# Designing a minibinder against a Streptomyces carrier domain-containing protein

The starting design was a 71-residue minibinder that laid its first helix across a largely helical face of the target, a carrier domain-containing protein from Streptomyces.

Target sequence: MSSAAQLHTCELLVARLIVRAMGHRGIAAPKPEELVEDAGLRTRDLSLFGLSSLDWIGLATQLEETIGAEIPDHVLISPEDRCVEGWAKAALTAQAAQARAPHRTH

Starting design: SVWDKPAMNFLEKWLKKRGISIKDATVEVLEETKDYVLLRITSRKTIIHIRLVGLTEEEREDLRAVVEELQ

Predicted starting complex, target first:
Amino acid sequence: MSSAAQLHTCELLVARLIVRAMGHRGIAAPKPEELVEDAGLRTRDLSLFGLSSLDWIGLATQLEETIGAEIPDHVLISPEDRCVEGWAKAALTAQAAQARAPHRTH
Amino acid sequence: SVWDKPAMNFLEKWLKKRGISIKDATVEVLEETKDYVLLRITSRKTIIHIRLVGLTEEEREDLRAVVEELQ
Repeated sequence: MSSAAQLHTCELLVARLIVRAMGHRGIAAPKPEELVEDAGLRTRDLSLFGLSSLDWIGLATQLEETIGAEIPDHVLISPEDRCVEGWAKAALTAQAAQARAPHRTH
Repeated sequence: SVWDKPAMNFLEKWLKKRGISIKDATVEVLEETKDYVLLRITSRKTIIHIRLVGLTEEEREDLRAVVEELQ
């Protein structure tokens, strides 16, 4: 799978989590594919979707559980990274680092 | 139980990754305004401040219940 396809898969994963959280709050949400396809939506600060800081913490926890790796705190803090694209890049980077990093002998 | 609320459970999990067991911590509401709630969480050698924005009234009530339970 190419790097672009891997990023796209991560973007869809993040987008699905966001859409689910919006639905839980009763907020009208685009389809996950639309969040990824539209550059304006893909880079939109998560605060602009009507989600709270508790939602963002929950999304981060669920993303980490799904990918089996920890993502950096800046995706919760930095407005330029606090978006579908920023979280997806962080997730992809975290997965790649885990795949190359420590292993258990035995 | 307040910990059955998904948001509170996720917060607990997130803090545990940072070495903070919220159930064993002192949690103080330093500031609560219409726009945010600022928490100070003190656990062992660690003090962390968390600014929670965009909370609904239900989420604020759940958070207050957690803070009360932990006193």

Along helix 1, binder A7, M8, F10, L11 and W14 covered a patch including target L54, I57, T61 and L76. Binder K13, K17 and R18 paired with target E65, E64 and D73, respectively. Strand 3 and the following loop ran past target S53, and binder E59 in helix 2 reached target R25.

All structures and effects on binding here were computed, not measured, and rest on how a structure prediction model judged the interface. Each design was built on, and compared with, the best design so far. Mutations always refer to the binder.

## Helix 2 and the neighboring loop

E59→W replaced a glutamate that formed a salt bridge with target R25, hydrogen-bonded to target S52 and rested against target L54, close to the like-charged target D55. It was predicted to impair binding severely. The model found no reliable placement for the binder, perhaps because a bulky indole cannot stand in for a carboxylate among these polar groups.

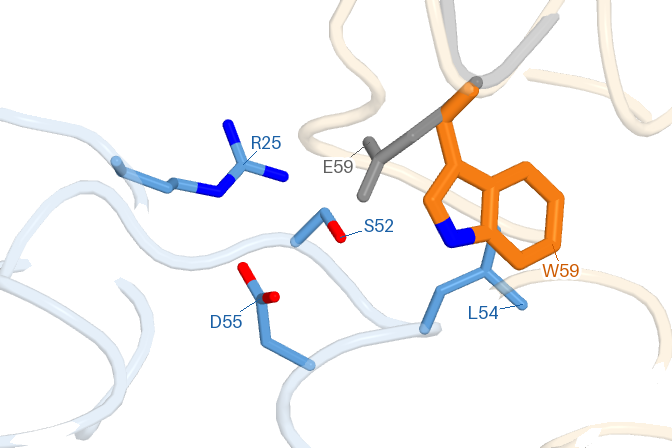
E59→W laid onto the earlier pose near target R25, S52, L54 and D55, with the old side chain gray, the new one orange and target residues blue. Throughout, dashed lines are the polar contacts of just the one model drawn; some don't hold up in repeat predictions, and the text doesn't count them.

L11→V + G54→N + T56→Y + E59→Q changed that glutamate along with a leucine touching target I57 and two loop residues that only grazed target S52 and R25, respectively. Predicted binding was essentially unchanged, and the set was not kept. Binder V11 still touched target I57, while binder N54 hydrogen-bonded to the backbone of target S47 and L51. Binder Y56 lay against target R25 and bonded to the backbone of target G50. Binder Q59 lost the salt bridge but hydrogen-bonded to target S52 and D55. A neutral polar residue may therefore suffice there, although the other mutations could have masked a cost.

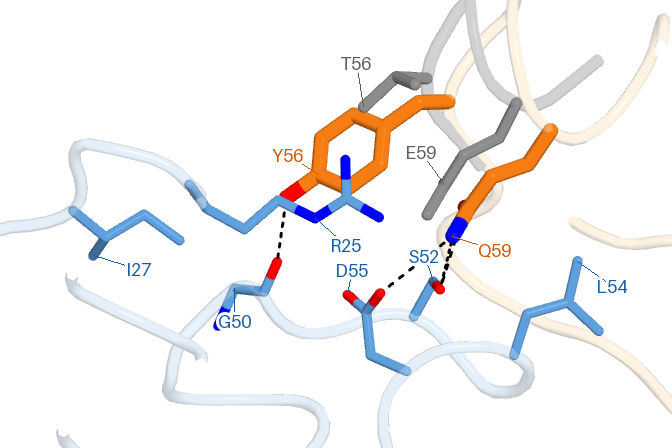
E59→Q and T56→Y with target R25, G50, S52, L54 and D55.

E59→V put a short, branched side chain in place of the glutamate linking target R25 and S52. This was a much poorer predicted binder, with no dependable pose. Since valine is small, bulk alone seems a weaker explanation at this position than the loss of hydrogen bonding.

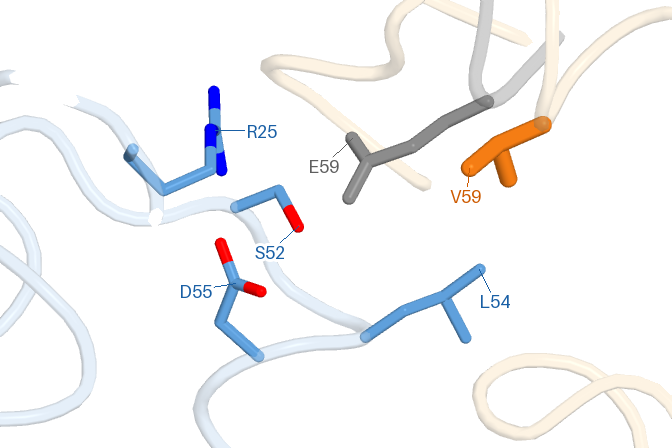
E59→V beside target R25, S52, L54 and D55.

## Helix 1 and the contacts around target L54

R18→Y exchanged the arginine paired with target D73 for an aromatic residue. The predicted effect was strongly negative, and the complex could not be modelled with confidence. Tyrosine has no positive charge to offer an aspartate, which is the likely problem.

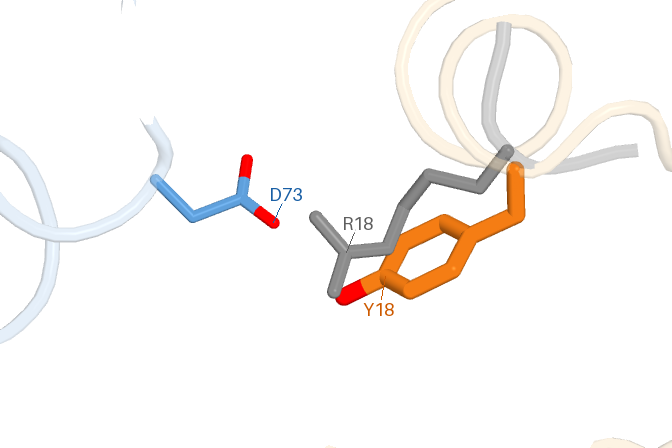
R18→Y laid onto the earlier pose, with target D73.

In K13→D + R18→N + S43→D + L55→I, the lysine had touched target T61 and paired with target E65, and the arginine had paired with target D73. The serine had no steady contact, and the leucine lay against target L54. The combination was predicted to be very harmful and gave no trustworthy pose. Removing two positive charges and adding two negative ones plausibly suited this acidic surface badly, but no single mutation can be blamed from this design.

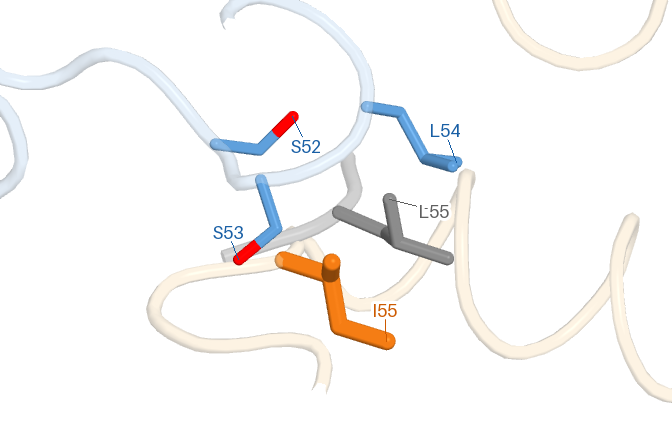
L55→I, one of this design's mutations, with target S52, S53 and L54.

E12→L + K13→G + S43→D + E58→D altered three binder residues without steady target contacts, plus the lysine beside target T61 and E65. Predicted binding fell sharply, and the placement was again uncertain. Glycine would remove the side-chain contacts and could loosen helix 1, though the other mutations may have contributed.

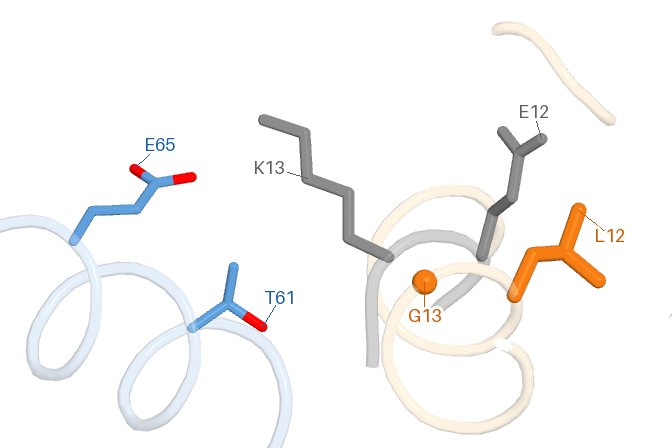
K13→G and E12→L near target T61 and E65.

L55→I alone swapped the loop leucine touching target L54 for its isomer. It was predicted to be harmless but brought no gain. Isoleucine kept the contact, suggesting that this mutation was not by itself the trouble in the earlier combination.

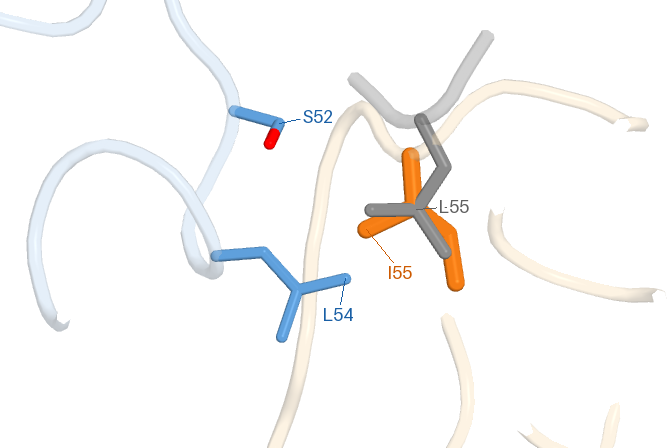
L55→I next to target S52 and L54.

E59→F placed a phenyl ring where the glutamate had met target R25, S52 and L54. This was predicted to impair binding heavily, leaving no credible pose. All three hydrophobic replacements had now behaved alike, whereas the glutamine-containing design held up. The site probably needs a side chain that can accept a hydrogen bond from target S52.

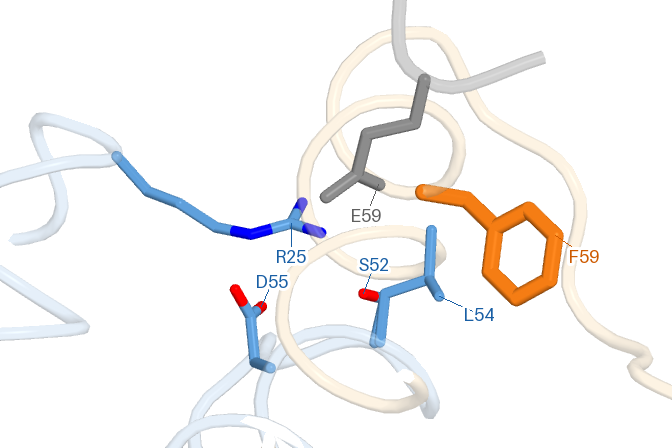
E59→F laid onto the earlier pose, with target R25, S52, L54 and D55.

K13→L removed the charge from the residue touching target T61 and pairing with target E65. The predicted effect was neutral, so the starting design remained the best design so far. Leucine gave up the salt bridge but still leaned on target T61. A helix-friendly side chain covering that threonine may matter more than charge, which would also fit the poor predictions for the aspartate and glycine combinations.

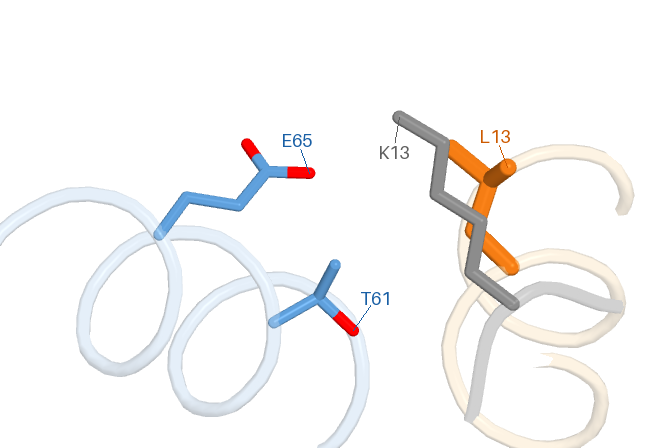
K13→L with target T61 and E65.

S21→D changed a loop serine just after helix 1 that had no steady contact with the target. It was predicted to improve binding and was carried forward into the new best design so far. The aspartate made no steady contact either, so direct contacts do not explain the gain.

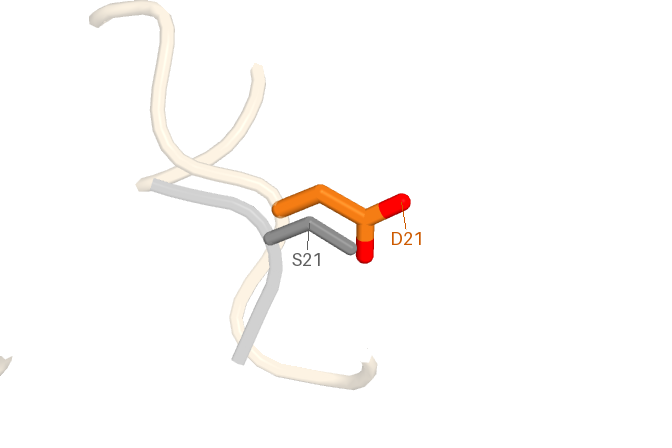
S21→D, with no target residue close enough to be drawn.

R18→N shortened an arginine that now paired with both target E64 and D73 and hydrogen-bonded to the backbone of target I71. The result was a poorer predicted binder. Asparagine only brushed target D73. Together with the tyrosine result, this suggests that the position needs both reach and positive charge.

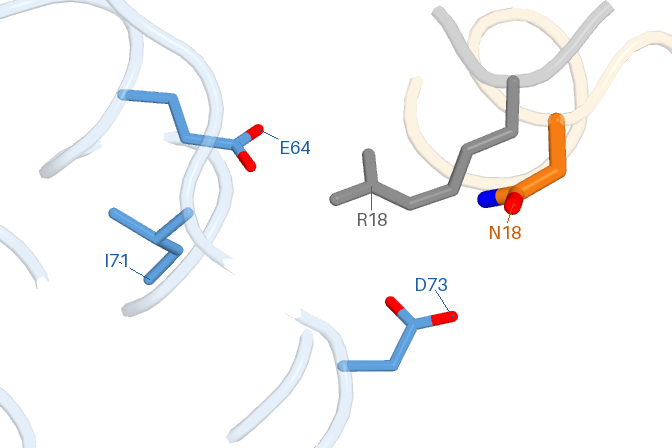
R18→N with target E64, I71 and D73.

V53→I enlarged a loop valine that touched target W56 and used its backbone to hydrogen-bond with target S53. Predicted binding hardly moved, and valine stayed. Isoleucine preserved these interactions, although binder A7 lost its contact with target L54. Backbone bonds need no particular side chain, which may explain why a similar residue served as well.

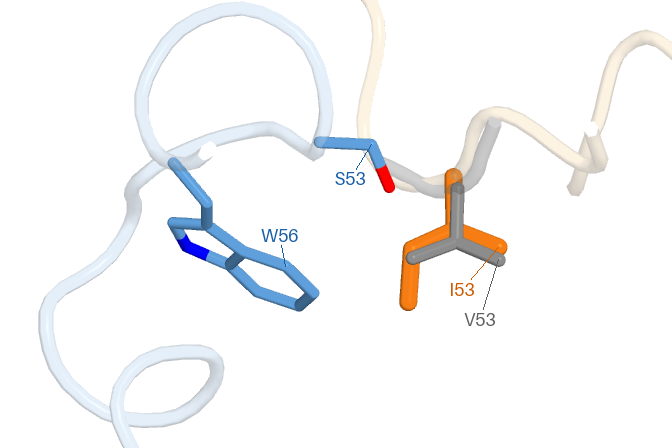
V53→I with target S53 and W56.

K17→R kept the positive charge of the residue paired with target E64 but changed its shape. The predicted effect was strongly positive, and this design, carrying S21→D as well, became the best design so far. Binder R17 retained the salt bridge and lay against target E64 and E70. Neighboring binder R18 gained a salt bridge to target E70, while binder A7 eased away from target L54. The broad guanidinium group probably helped the two arginines engage the acidic cluster together.

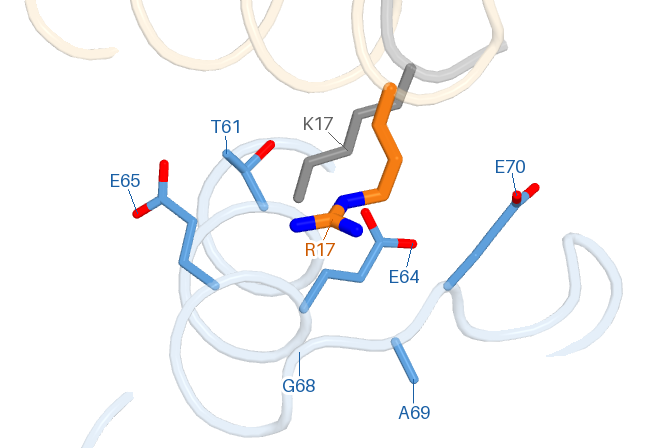
K17→R with target T61, E64, E65, A69 and E70.

## Strand 3 and the hydrophobic patch

K13→G + L52→N + V53→I + L55→R changed the lysine at target T61 and E65, the strand leucine against target S53 and L54, the valine at target S53 and W56, and the loop leucine on target L54. The set was predicted to be highly harmful, and no convincing pose emerged. V53→I had been tolerated alone, so suspicion falls on the helix glycine and the two polar residues beside a hydrophobic patch. Their effects cannot be separated.

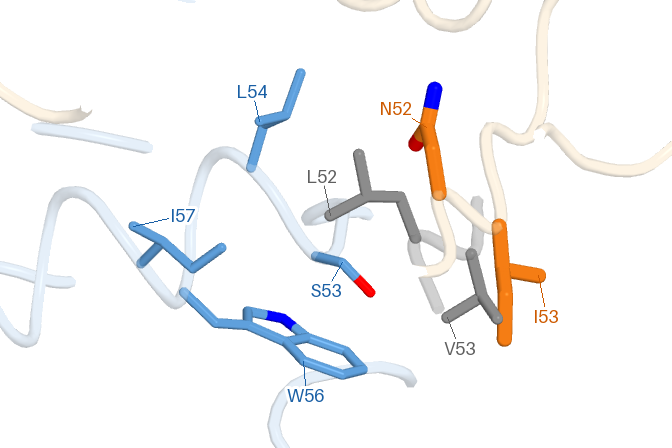
V53→I and L52→N laid onto the earlier pose, with target S53, L54, W56 and I57.

L55→M gave the loop position touching target L54 a longer, unbranched side chain. This was predicted to impair binding. Methionine kept the contact and binder A7 regained its own with target L54, so the contacts offer no clear explanation. A compact, branched residue such as leucine or isoleucine may simply fit better.

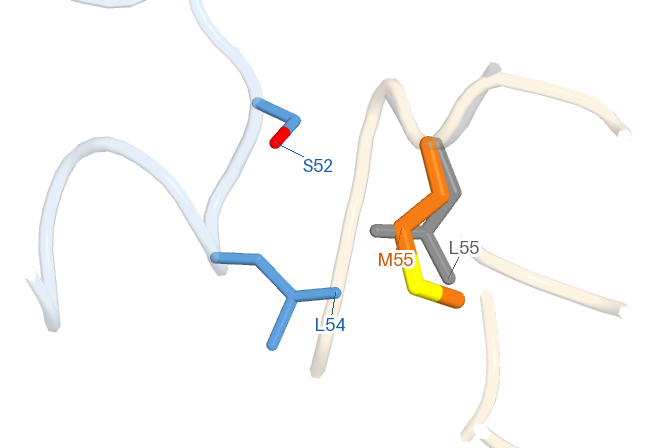
L55→M with target S52 and L54.

A7→F enlarged a helix 1 alanine that by now only skimmed target L54. The design was a far poorer predicted binder. The ring did reach that leucine, but binder M8 lost it, and binder R18 lost its contact and salt bridge with target E70. The rigid ring may have shifted the helix, with consequences at its far end.

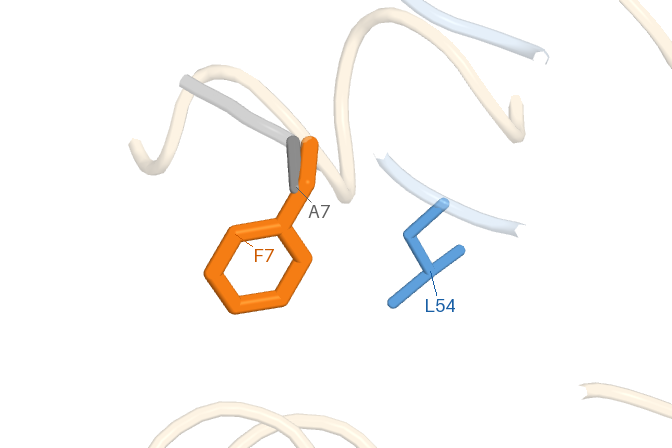
A7→F beside target L54.

I20→L + I41→F + I50→V + L52→F combined three binder positions lacking steady target contacts with the leucine against target S53 and L54. The set was predicted to be helpful and joined S21→D and K17→R in the best design so far. Binder F52 covered target L54 and I57, and binder V50 lightly touched target I57. Binder A7 and L11 gained contact with target L54, while binder L55 lost it. Fuller coverage of the patch is a plausible reason, as is repacking within the binder, but none of these mutations was tested alone.

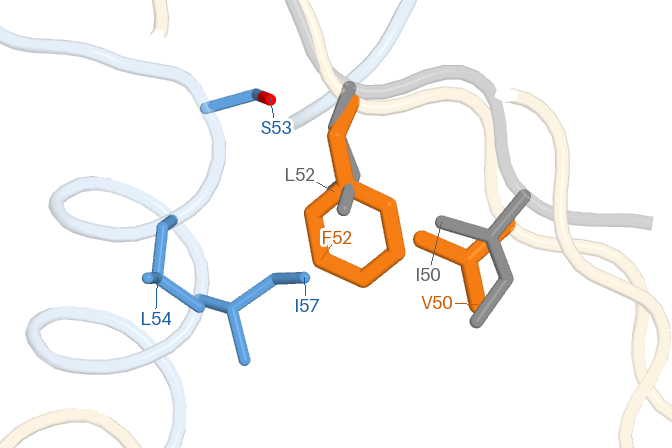
L52→F and I50→V with target S53, L54 and I57.

A7→L lengthened the alanine, which once more rested on target L54. The predicted effect was negligible, and alanine was retained. Binder L7 touched target L54 and D55, and binder L55 regained target L54, so extra contacts did not translate into a gain. Leucine may be easier to accommodate here than phenylalanine, although the two were tested in different backgrounds.

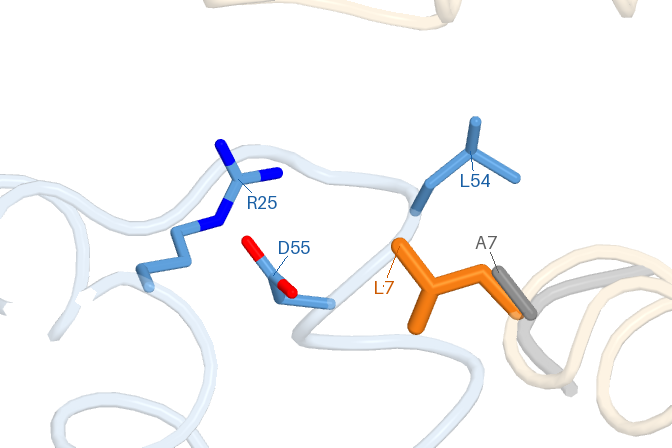
A7→L with target R25, L54 and D55.

## The whole interface

The best design overall carried K17→R + I20→L + S21→D + I41→F + I50→V + L52→F. It was a far better predicted binder than the starting design, with a confidently modelled interface.

Final design: SVWDKPAMNFLEKWLKRRGLDIKDATVEVLEETKDYVLLRFTSRKTIIHVRFVGLTEEEREDLRAVVEELQ

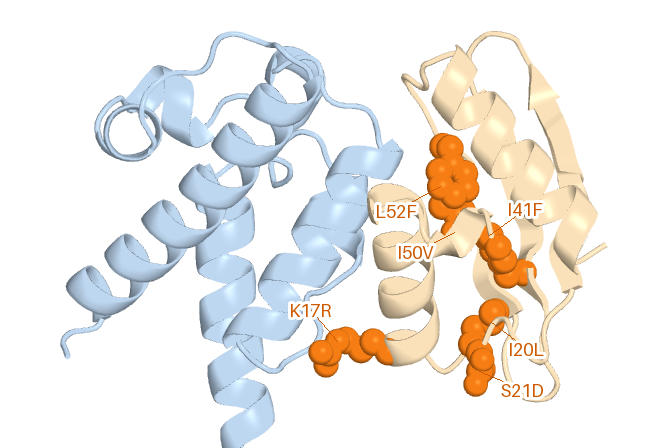
The final complex, with the target pale blue, the binder pale orange and side chains that differ from the start as orange spheres.

The predictions favor hydrophobic coverage of target L54, I57, T61 and L76, supplied here by binder A7, M8, F10, L11, W14 and F52. Beside that patch, they favor arginines at binder positions 17 and 18, facing target E64, E70 and D73. Binder position 59 appears to need a hydrogen-bonding side chain, glutamate or possibly glutamine, at target S52. Valine or isoleucine at binder position 53 preserved the backbone bonds to target S53, while lysine or leucine suited position 13 and leucine or isoleucine suited position 55.

On the binder, the predictions argue against hydrophobic residues at 59, uncharged replacements at 18, phenylalanine at 7 and methionine at 55. Glycine or aspartate at 13 also looks risky, though both were tried only alongside other mutations.